# Designing a minibinder against ribonuclease VapC

A lone tryptophan sits among the leucines, prolines and charged residues of this site on VapC, a ribonuclease from Alphaproteobacteria. The binder is a helical protein of 64 residues.

Target sequence: MILLDTNVLIALVGGRELRAQARDAIRAATPAGAVLVSAASAWEIGLLATRTGRTAGMFLPDGRRWFADALQLPGIREVPFTAGIALDAAYLPGLLHRDPSDRWLIATARVLQVPLLTRDRAILAYADTGHVTAIAA

Starting binder: SLTDEEAEAEAERLARENEEAAKSDKAKAEELLEELKRLAVESGNPKVFSKAMYVQYVFYYLGD

Computed backbone of the complex, before any changes:
């Protein structure tokens, strides 16, 4: 099983380049329905879709429908957002910025004991301290 | 297993056939969309996933 961060989900569904290791991980997880997506990503996409400017039209027909349609793609599954995950996000060990959605994604990956696929350098640097497994996308 | 180029070409073919079938045979068009989704799984190719997403949107949303 693997967990996608928000930008990796957008890149996958949008047909953008991903690193070979991320593509291999997605390909391996897809037959088992084990490409996981968090409610934190739904929230981030909702925020992007409701903003004006360069993100207008990025999520057709709108953010709600786009996210629902992405979950209908084979191998993609939404995971529950629990109090345990929320508390782990608040109490994450080590040094990490306070961005709530990054912390929630890291905590989800930690509690489920799965790799987090990400392009975020801060998350990758945090993973190097051993508190979460991350795959550079 | 197909190369990325082969998977992308097959995805384009399935999308064109879906569009043509959708004019007169919705059941066939739906079969082609499901085949395109299986190709996305088998290839792991983001461009095939994106094509499947787009064809799904056109087939279900704009067909209503």
């Amino acid at each position: 099983m693997i967990l996608l961060d928000t930008n990796v989900l957008i890149a996958l569904v949008g047909g953008r380049e991903l690193r070979a290791q991320a593509r291999d991980a997605i390909r391996a997880a897809t037959p088992a329905g084990a490409v996981l997506v968090s409610a934190a990503s739904a929230w981030e996409i909702g925020l992007l879709a409701t903003r004006t400017g360069r993100t207008a039209g990025m999520f057709l027909p709108d953010g709600r429908r786009w996210f629902a349609d992405a979950l209908q793609l084979p191998g993609i599954r939404e995971v529950p957002f629990t109090a345990g995950i929320a508390l782990d996000a608040a109490y994450l060990p080590g040094l990490l910025h306070r961005d709530p959605s990054d912390r929630w994604l890291i905590a989800t990956a930690r509690v489920l004991q799965v790799p987090l696929l990400t392009r975020d350098r801060a998350i990758l640097a945090y993973a190097d301290t051993g508190h979460v497994t991350a795959i550079a996308a | 297993s197909l190369t990325d180029e082969e998977a992308e070409a097959e995805a384009e073919r399935l999308a064109r056939e879906n569009e043509e079938a959708a004019k007169s045979d919705k059941a066939k068009a739906e079969e082609l969309l499901e085949e395109l989704k299986r190709l996305a799984v088998e290839s792991g190719n983001p461009k095939v996933f994106s094509k499947a997403m787009y064809v799904q949107y056109v087939f279900y949303y704009l067909g209503d």

All structures and binding effects here are computed, not measured. Each variant is compared with the parent, the best design up to that point.

## 1. Phe49→Tyr

What does adding a hydroxyl to this ring in the binder's third helix do?

Result: Predicted binding is stronger, and Tyr49 is carried forward. Both rings rest against target Leu12, so tyrosine preserves the hydrophobic contact. No new interaction explains the gain.

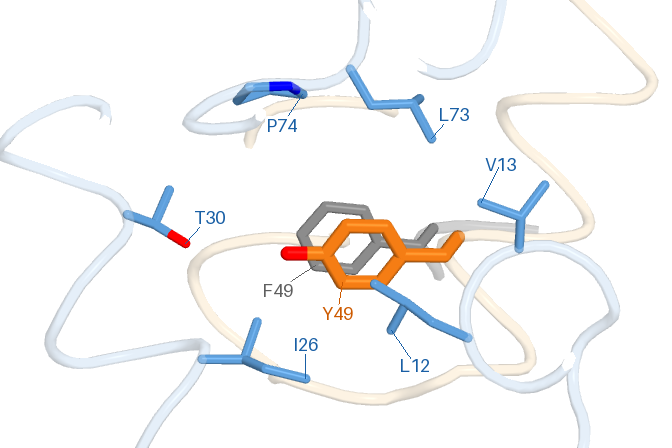
Phe49→Tyr near target Leu12, Leu73 and Pro74, with the old side chain gray, the new one orange and the target's residues blue. Dashes in these pictures mark polar contacts in a single prediction; the description keeps to bonds found in a majority of the models.

## 2. Met53→Phe

How does a ring compare with methionine in the same helix?

Result: The variant is predicted to bind worse. Met53 nestles among target Val13, Trp66, Asp69, Ala70 and Leu73, whereas the variant cannot be placed reliably. A flexible chain probably fits this largely nonpolar patch better than a rigid ring.

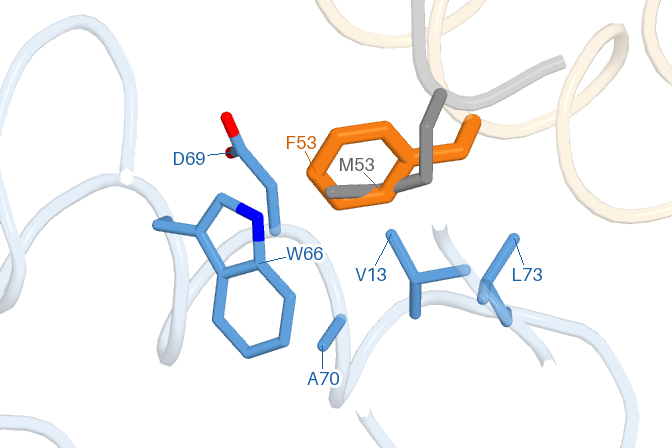
Met53→Phe beside target Val13, Trp66, Asp69, Ala70 and Leu73.

## 3. Ser43→Tyr

What follows from a larger residue at the end of the binder's second helix?

Result: Predicted affinity decreases. The backbone of Ser43 hydrogen-bonds to target Arg23 and Arg27; with tyrosine, the binding mode becomes uncertain. The ring may obstruct the close approach those bonds need.

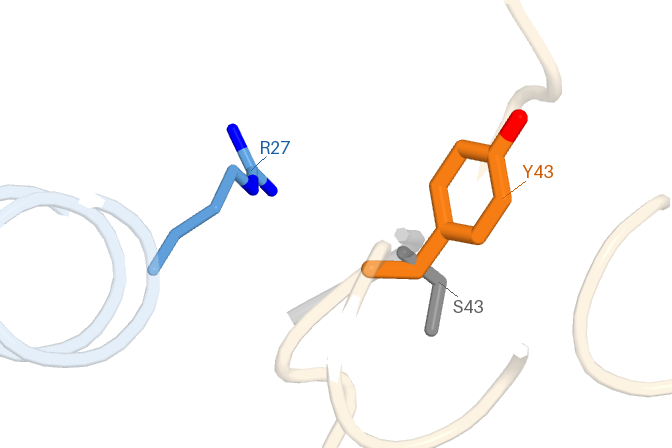
Ser43→Tyr near target Arg27, with the variant laid onto the parent's pose.

## 4. Ala52→Glu

What is the effect of this added charge in the third helix?

Result: There is a large predicted loss. Ala52 only grazes target Leu73, and the variant finds no dependable docking position. Glutamate may crowd this spot or bury a charge beside the leucine.

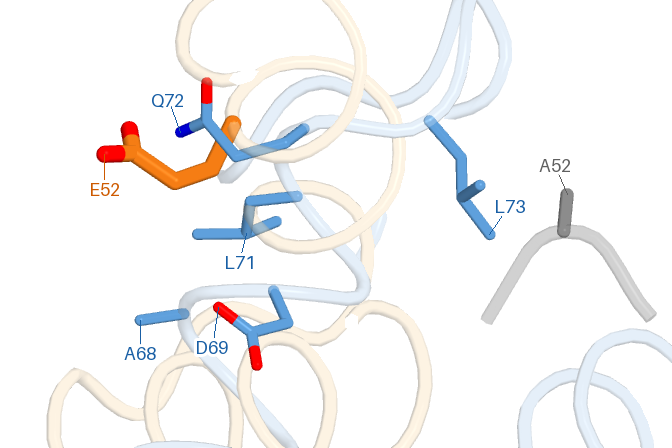
Ala52→Glu on the parent's pose, near target Asp69, Gln72 and Leu73.

## 5. Tyr49→Leu

How does an aliphatic side chain fare at binder position 49?

Result: Predicted binding is much weaker. Tyr49 lies against target Leu12, but the leucine variant has no trustworthy pose. Since phenylalanine also supports docking, the position seems to need a ring's reach and flat surface as well as hydrophobicity.

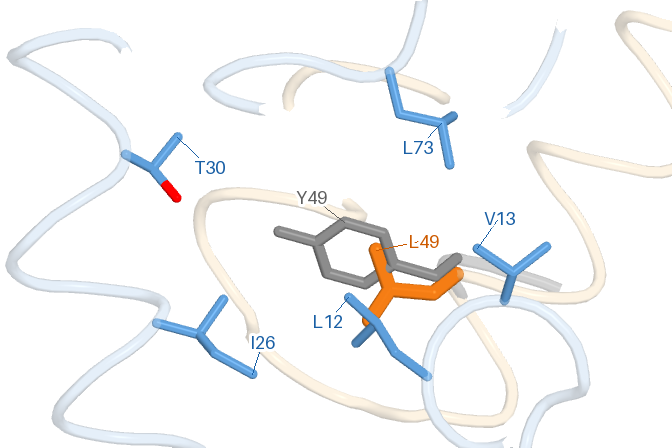
Tyr49→Leu on the parent's pose, near target Leu12, Val13 and Leu73.

## 6. Pro46→Thr

What happens when threonine replaces the proline at the start of the third helix?

Result: Predicted affinity is about the same, and the parent stays. Pro46 contacts target Leu12, Gly15, Arg16, Leu18 and Arg23. With threonine the binder shifts, and this position has no consistent partner. The contacts do not explain why that costs so little.

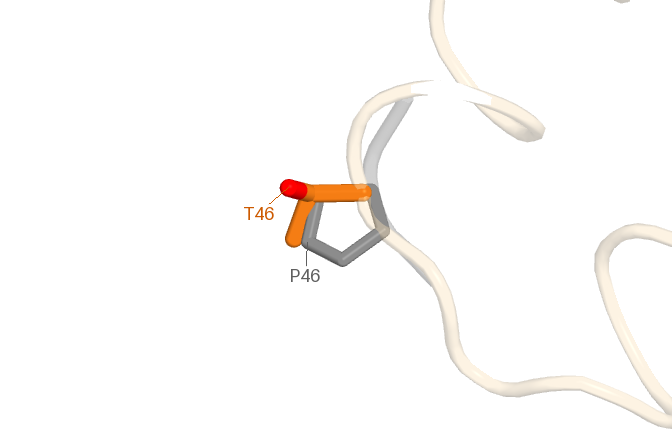
Pro46→Thr, with the parent laid onto the variant's pose.

## 7. Tyr57→Val

What does a short, branched residue do farther along the third helix?

Result: The variant is predicted to bind far worse. Tyr57 rests on target Pro61, a pairing that suits the flat faces of both rings. With valine, which is probably too short to reach, no reliable complex emerges.

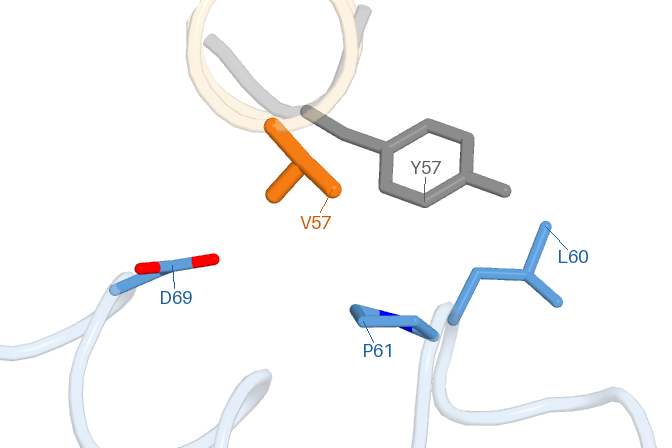
Tyr57→Val on the parent's pose, near target Leu60, Pro61 and Asp69.

## 8. Tyr57→Leu

How does leucine fare at that same binder position?

Result: Predicted affinity falls sharply. Tyrosine's contact with target Pro61 again gives way to an uncertain pose. Leucine is longer than valine yet also fails to replace tyrosine, which suggests that the aromatic ring matters, though the hydroxyl could too.

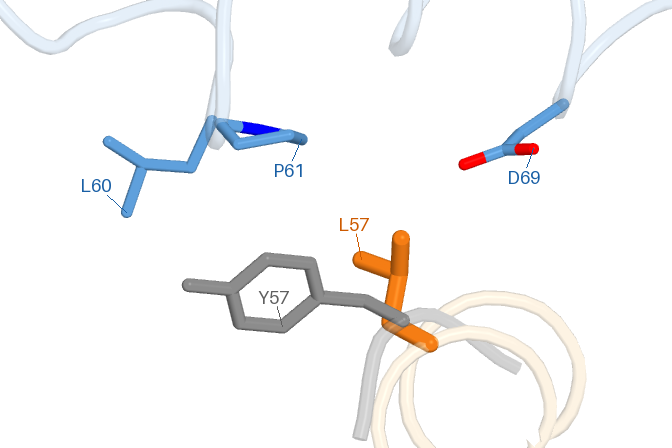
Tyr57→Leu near target Leu60, Pro61 and Asp69.

## 9. Val41→Gly

What comes of removing a side chain from the second helix?

Result: The predicted gain is large, and Gly41 joins the parent. Val41 presses on target Thr30 and Pro74, while glycine only brushes these and Arg27. Meanwhile, binder Tyr49 gains contacts with target Leu73 and Pro74 and a hydrogen bond to the Pro74 backbone. Removing valine probably lets the tyrosine settle in, outweighing glycine's usual cost to a helix.

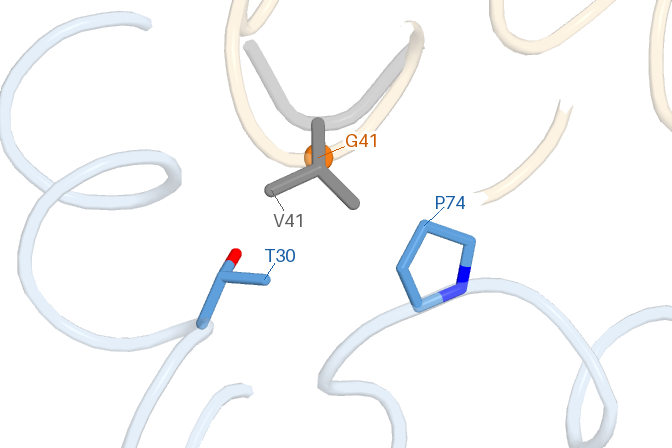
Val41→Gly beside target Thr30 and Pro74.

## 10. Pro46→Asp

What does an acidic residue do at the start of the third helix?

Result: Predicted binding is weaker. Proline's contacts around target Leu12, Leu18 and Arg23 are replaced by a salt bridge to Arg65, with the binder in another orientation. The new charge pair apparently does not make up for leaving the original fit.

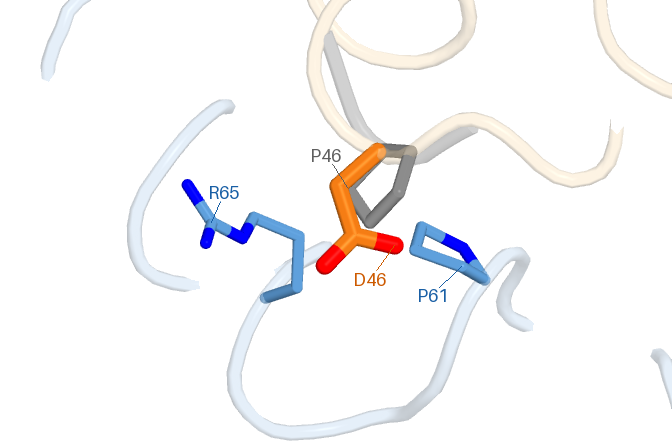
Pro46→Asp near target Pro61 and Arg65, with the parent laid onto the variant's pose.

## 11. Asp4→Glu

What is the effect of lengthening this acid in the binder's first helix?

Result: A large predicted loss follows. Asp4 forms a salt bridge with target Arg23, but Glu4 has no lasting contact and the binder docks differently. The charge is unchanged, so side-chain geometry or a local effect on the helix may be responsible.

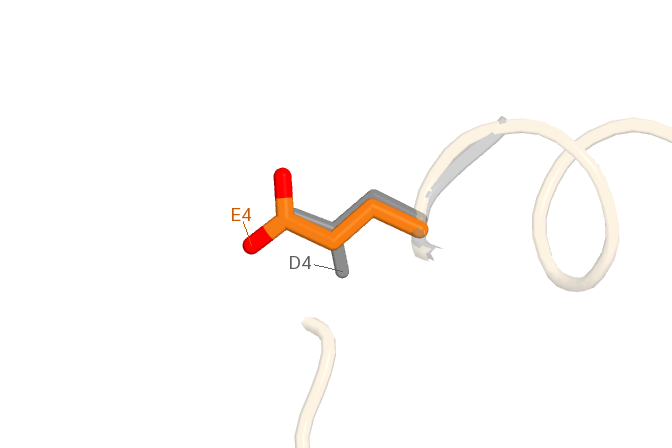
Asp4→Glu, with the parent laid onto the variant's pose.

## 12. Lys37→Trp

How does a bulky aromatic compare with lysine in the second helix?

Result: Predicted affinity decreases. Lys37 hydrogen-bonds to the backbone of target Gln72 and lies along Pro74. Trp37 keeps neither contact, and the binder adopts another pose. The broad ring probably cannot mimic a slender chain with a charged tip.

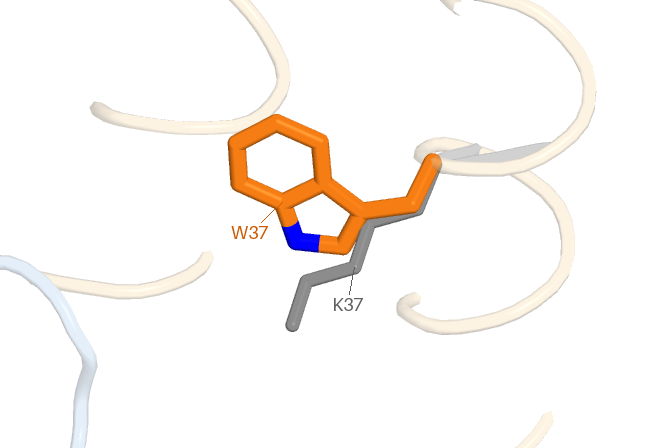
Lys37→Trp, with the parent laid onto the variant's pose.

## 13. Lys37→Asp

What does reversing the charge at this position do?

Result: Predicted binding is much weaker. The binder reorients, and Asp37 loses lysine's hold on target Gln72 and Pro74. Aspartate is short and cannot donate a hydrogen bond to a backbone carbonyl, which may explain the loss.

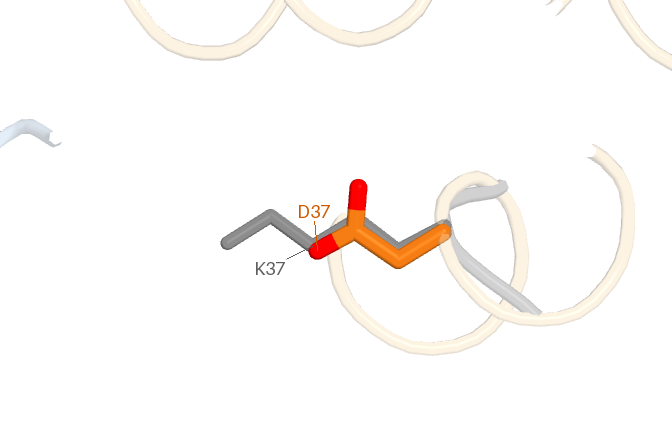
Lys37→Asp, with the parent laid onto the variant's pose.

## 14. Lys37→Gln

How does a neutral, polar side chain fare there?

Result: This variant is predicted to bind far worse. The pose changes, and Gln37 keeps no stable contact with target Gln72, Pro74 or any other residue. Glutamine can donate hydrogen bonds, so the three substitutions together point to lysine's length, positive charge or both.

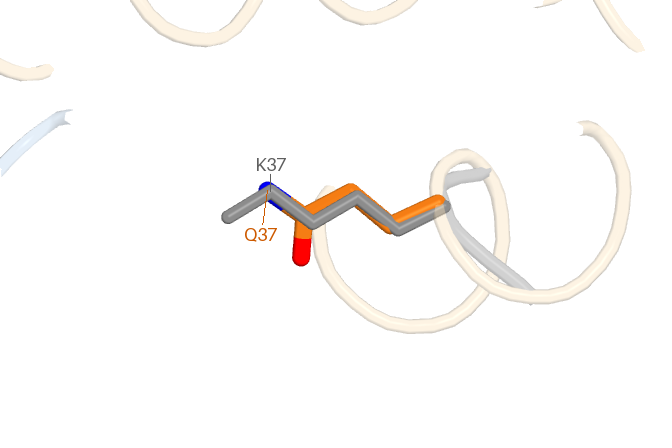
Lys37→Gln, with the parent laid onto the variant's pose.

## 15. Gln56→Leu

What happens when this polar residue in the third helix becomes hydrophobic?

Result: Predicted binding is essentially unchanged, so Gln56 stays. Its hydrogen bond to the backbone of target Asp69 is exchanged for leucine's packing against Asp69 and Gln72. Binder Lys37 also loses its contacts with Gln72 and Pro74, and Tyr49 its hydrogen bond to Pro74. The new packing may offset these losses, so those contacts are not indispensable in every setting.

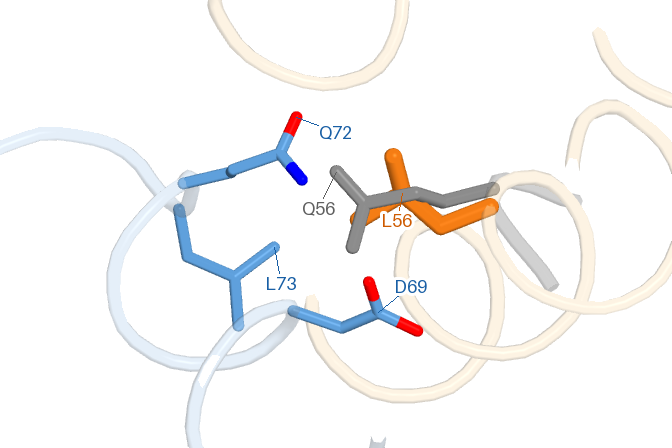
Gln56→Leu beside target Asp69, Gln72 and Leu73.

## 16. Tyr60→Lys

What does a positive charge do near the end of the third helix?

Result: Predicted affinity increases, and Lys60 is kept. Tyr60 simply leans on target Asp69, whereas lysine forms a salt bridge with it and a hydrogen bond to Gln72. A charged amine likely complements this polar edge better than a ring does.

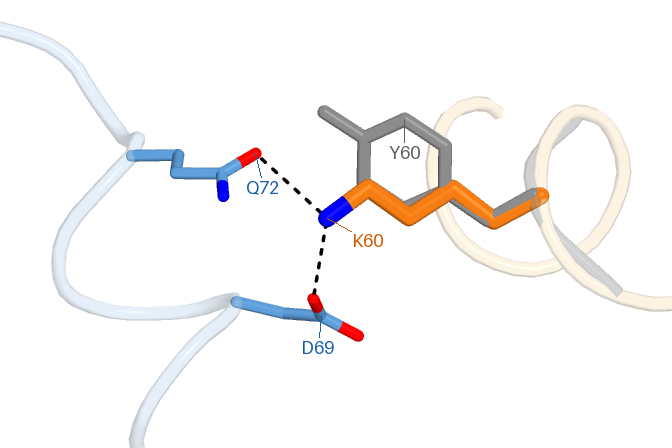
Tyr60→Lys beside target Asp69 and Gln72.

## 17. Glu42→Asp

What is the effect of shortening this acid in the second helix?

Result: There is a large predicted loss. Glu42 only skims target Arg27, while Asp42 has no persistent contact and the binder sits differently. So slight a contact hardly explains the outcome; aspartate's lower helix propensity may contribute.

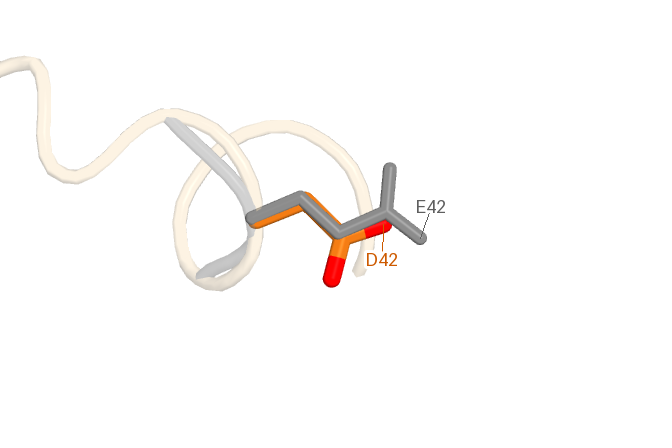
Glu42→Asp, with the parent laid onto the variant's pose.

## What this target wants

The best design is variant 16, which carries Phe49→Tyr, Val41→Gly and Tyr60→Lys. Its predicted binding is much stronger than the starting binder's, and its interface is modelled with confidence.

Final binder: SLTDEEAEAEAERLARENEEAAKSDKAKAEELLEELKRLAGESGNPKVYSKAMYVQYVFKYLGD

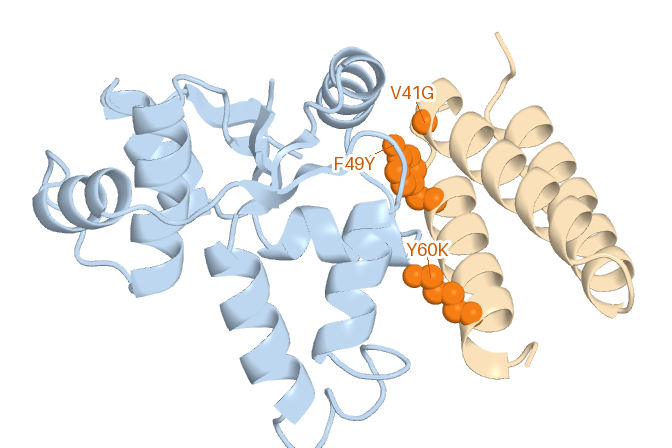
The final complex, with the target pale blue, the binder pale orange and the side chains that differ from the start as orange spheres.

The predictions favor an interface carried mainly by the binder's third helix. They prefer tyrosine at 49 against target Leu12, Leu73 and Pro74, flexible methionine at 53 against the Trp66 patch, and tyrosine at 57 against Leu60 and Pro61. Glycine at 41 appears to leave room for Tyr49. Binder Ser50 and Tyr61 also contact the target but are untested.

Around this core, the predictions favor binder Asp4 paired with target Arg23, Lys37 reaching Gln72 and Pro74, and Lys60 engaging Asp69 and Gln72. Binder position 46 tolerates threonine and 56 tolerates leucine, although both alter the contacts.

The predictions disfavor aliphatic replacements at 49 and 57, bulky rings at 37, 43 and 53, acids at 37, 46 and 52, and glutamine at 37. Even swapping one acid for the other at 4 or 42 brings a large predicted loss.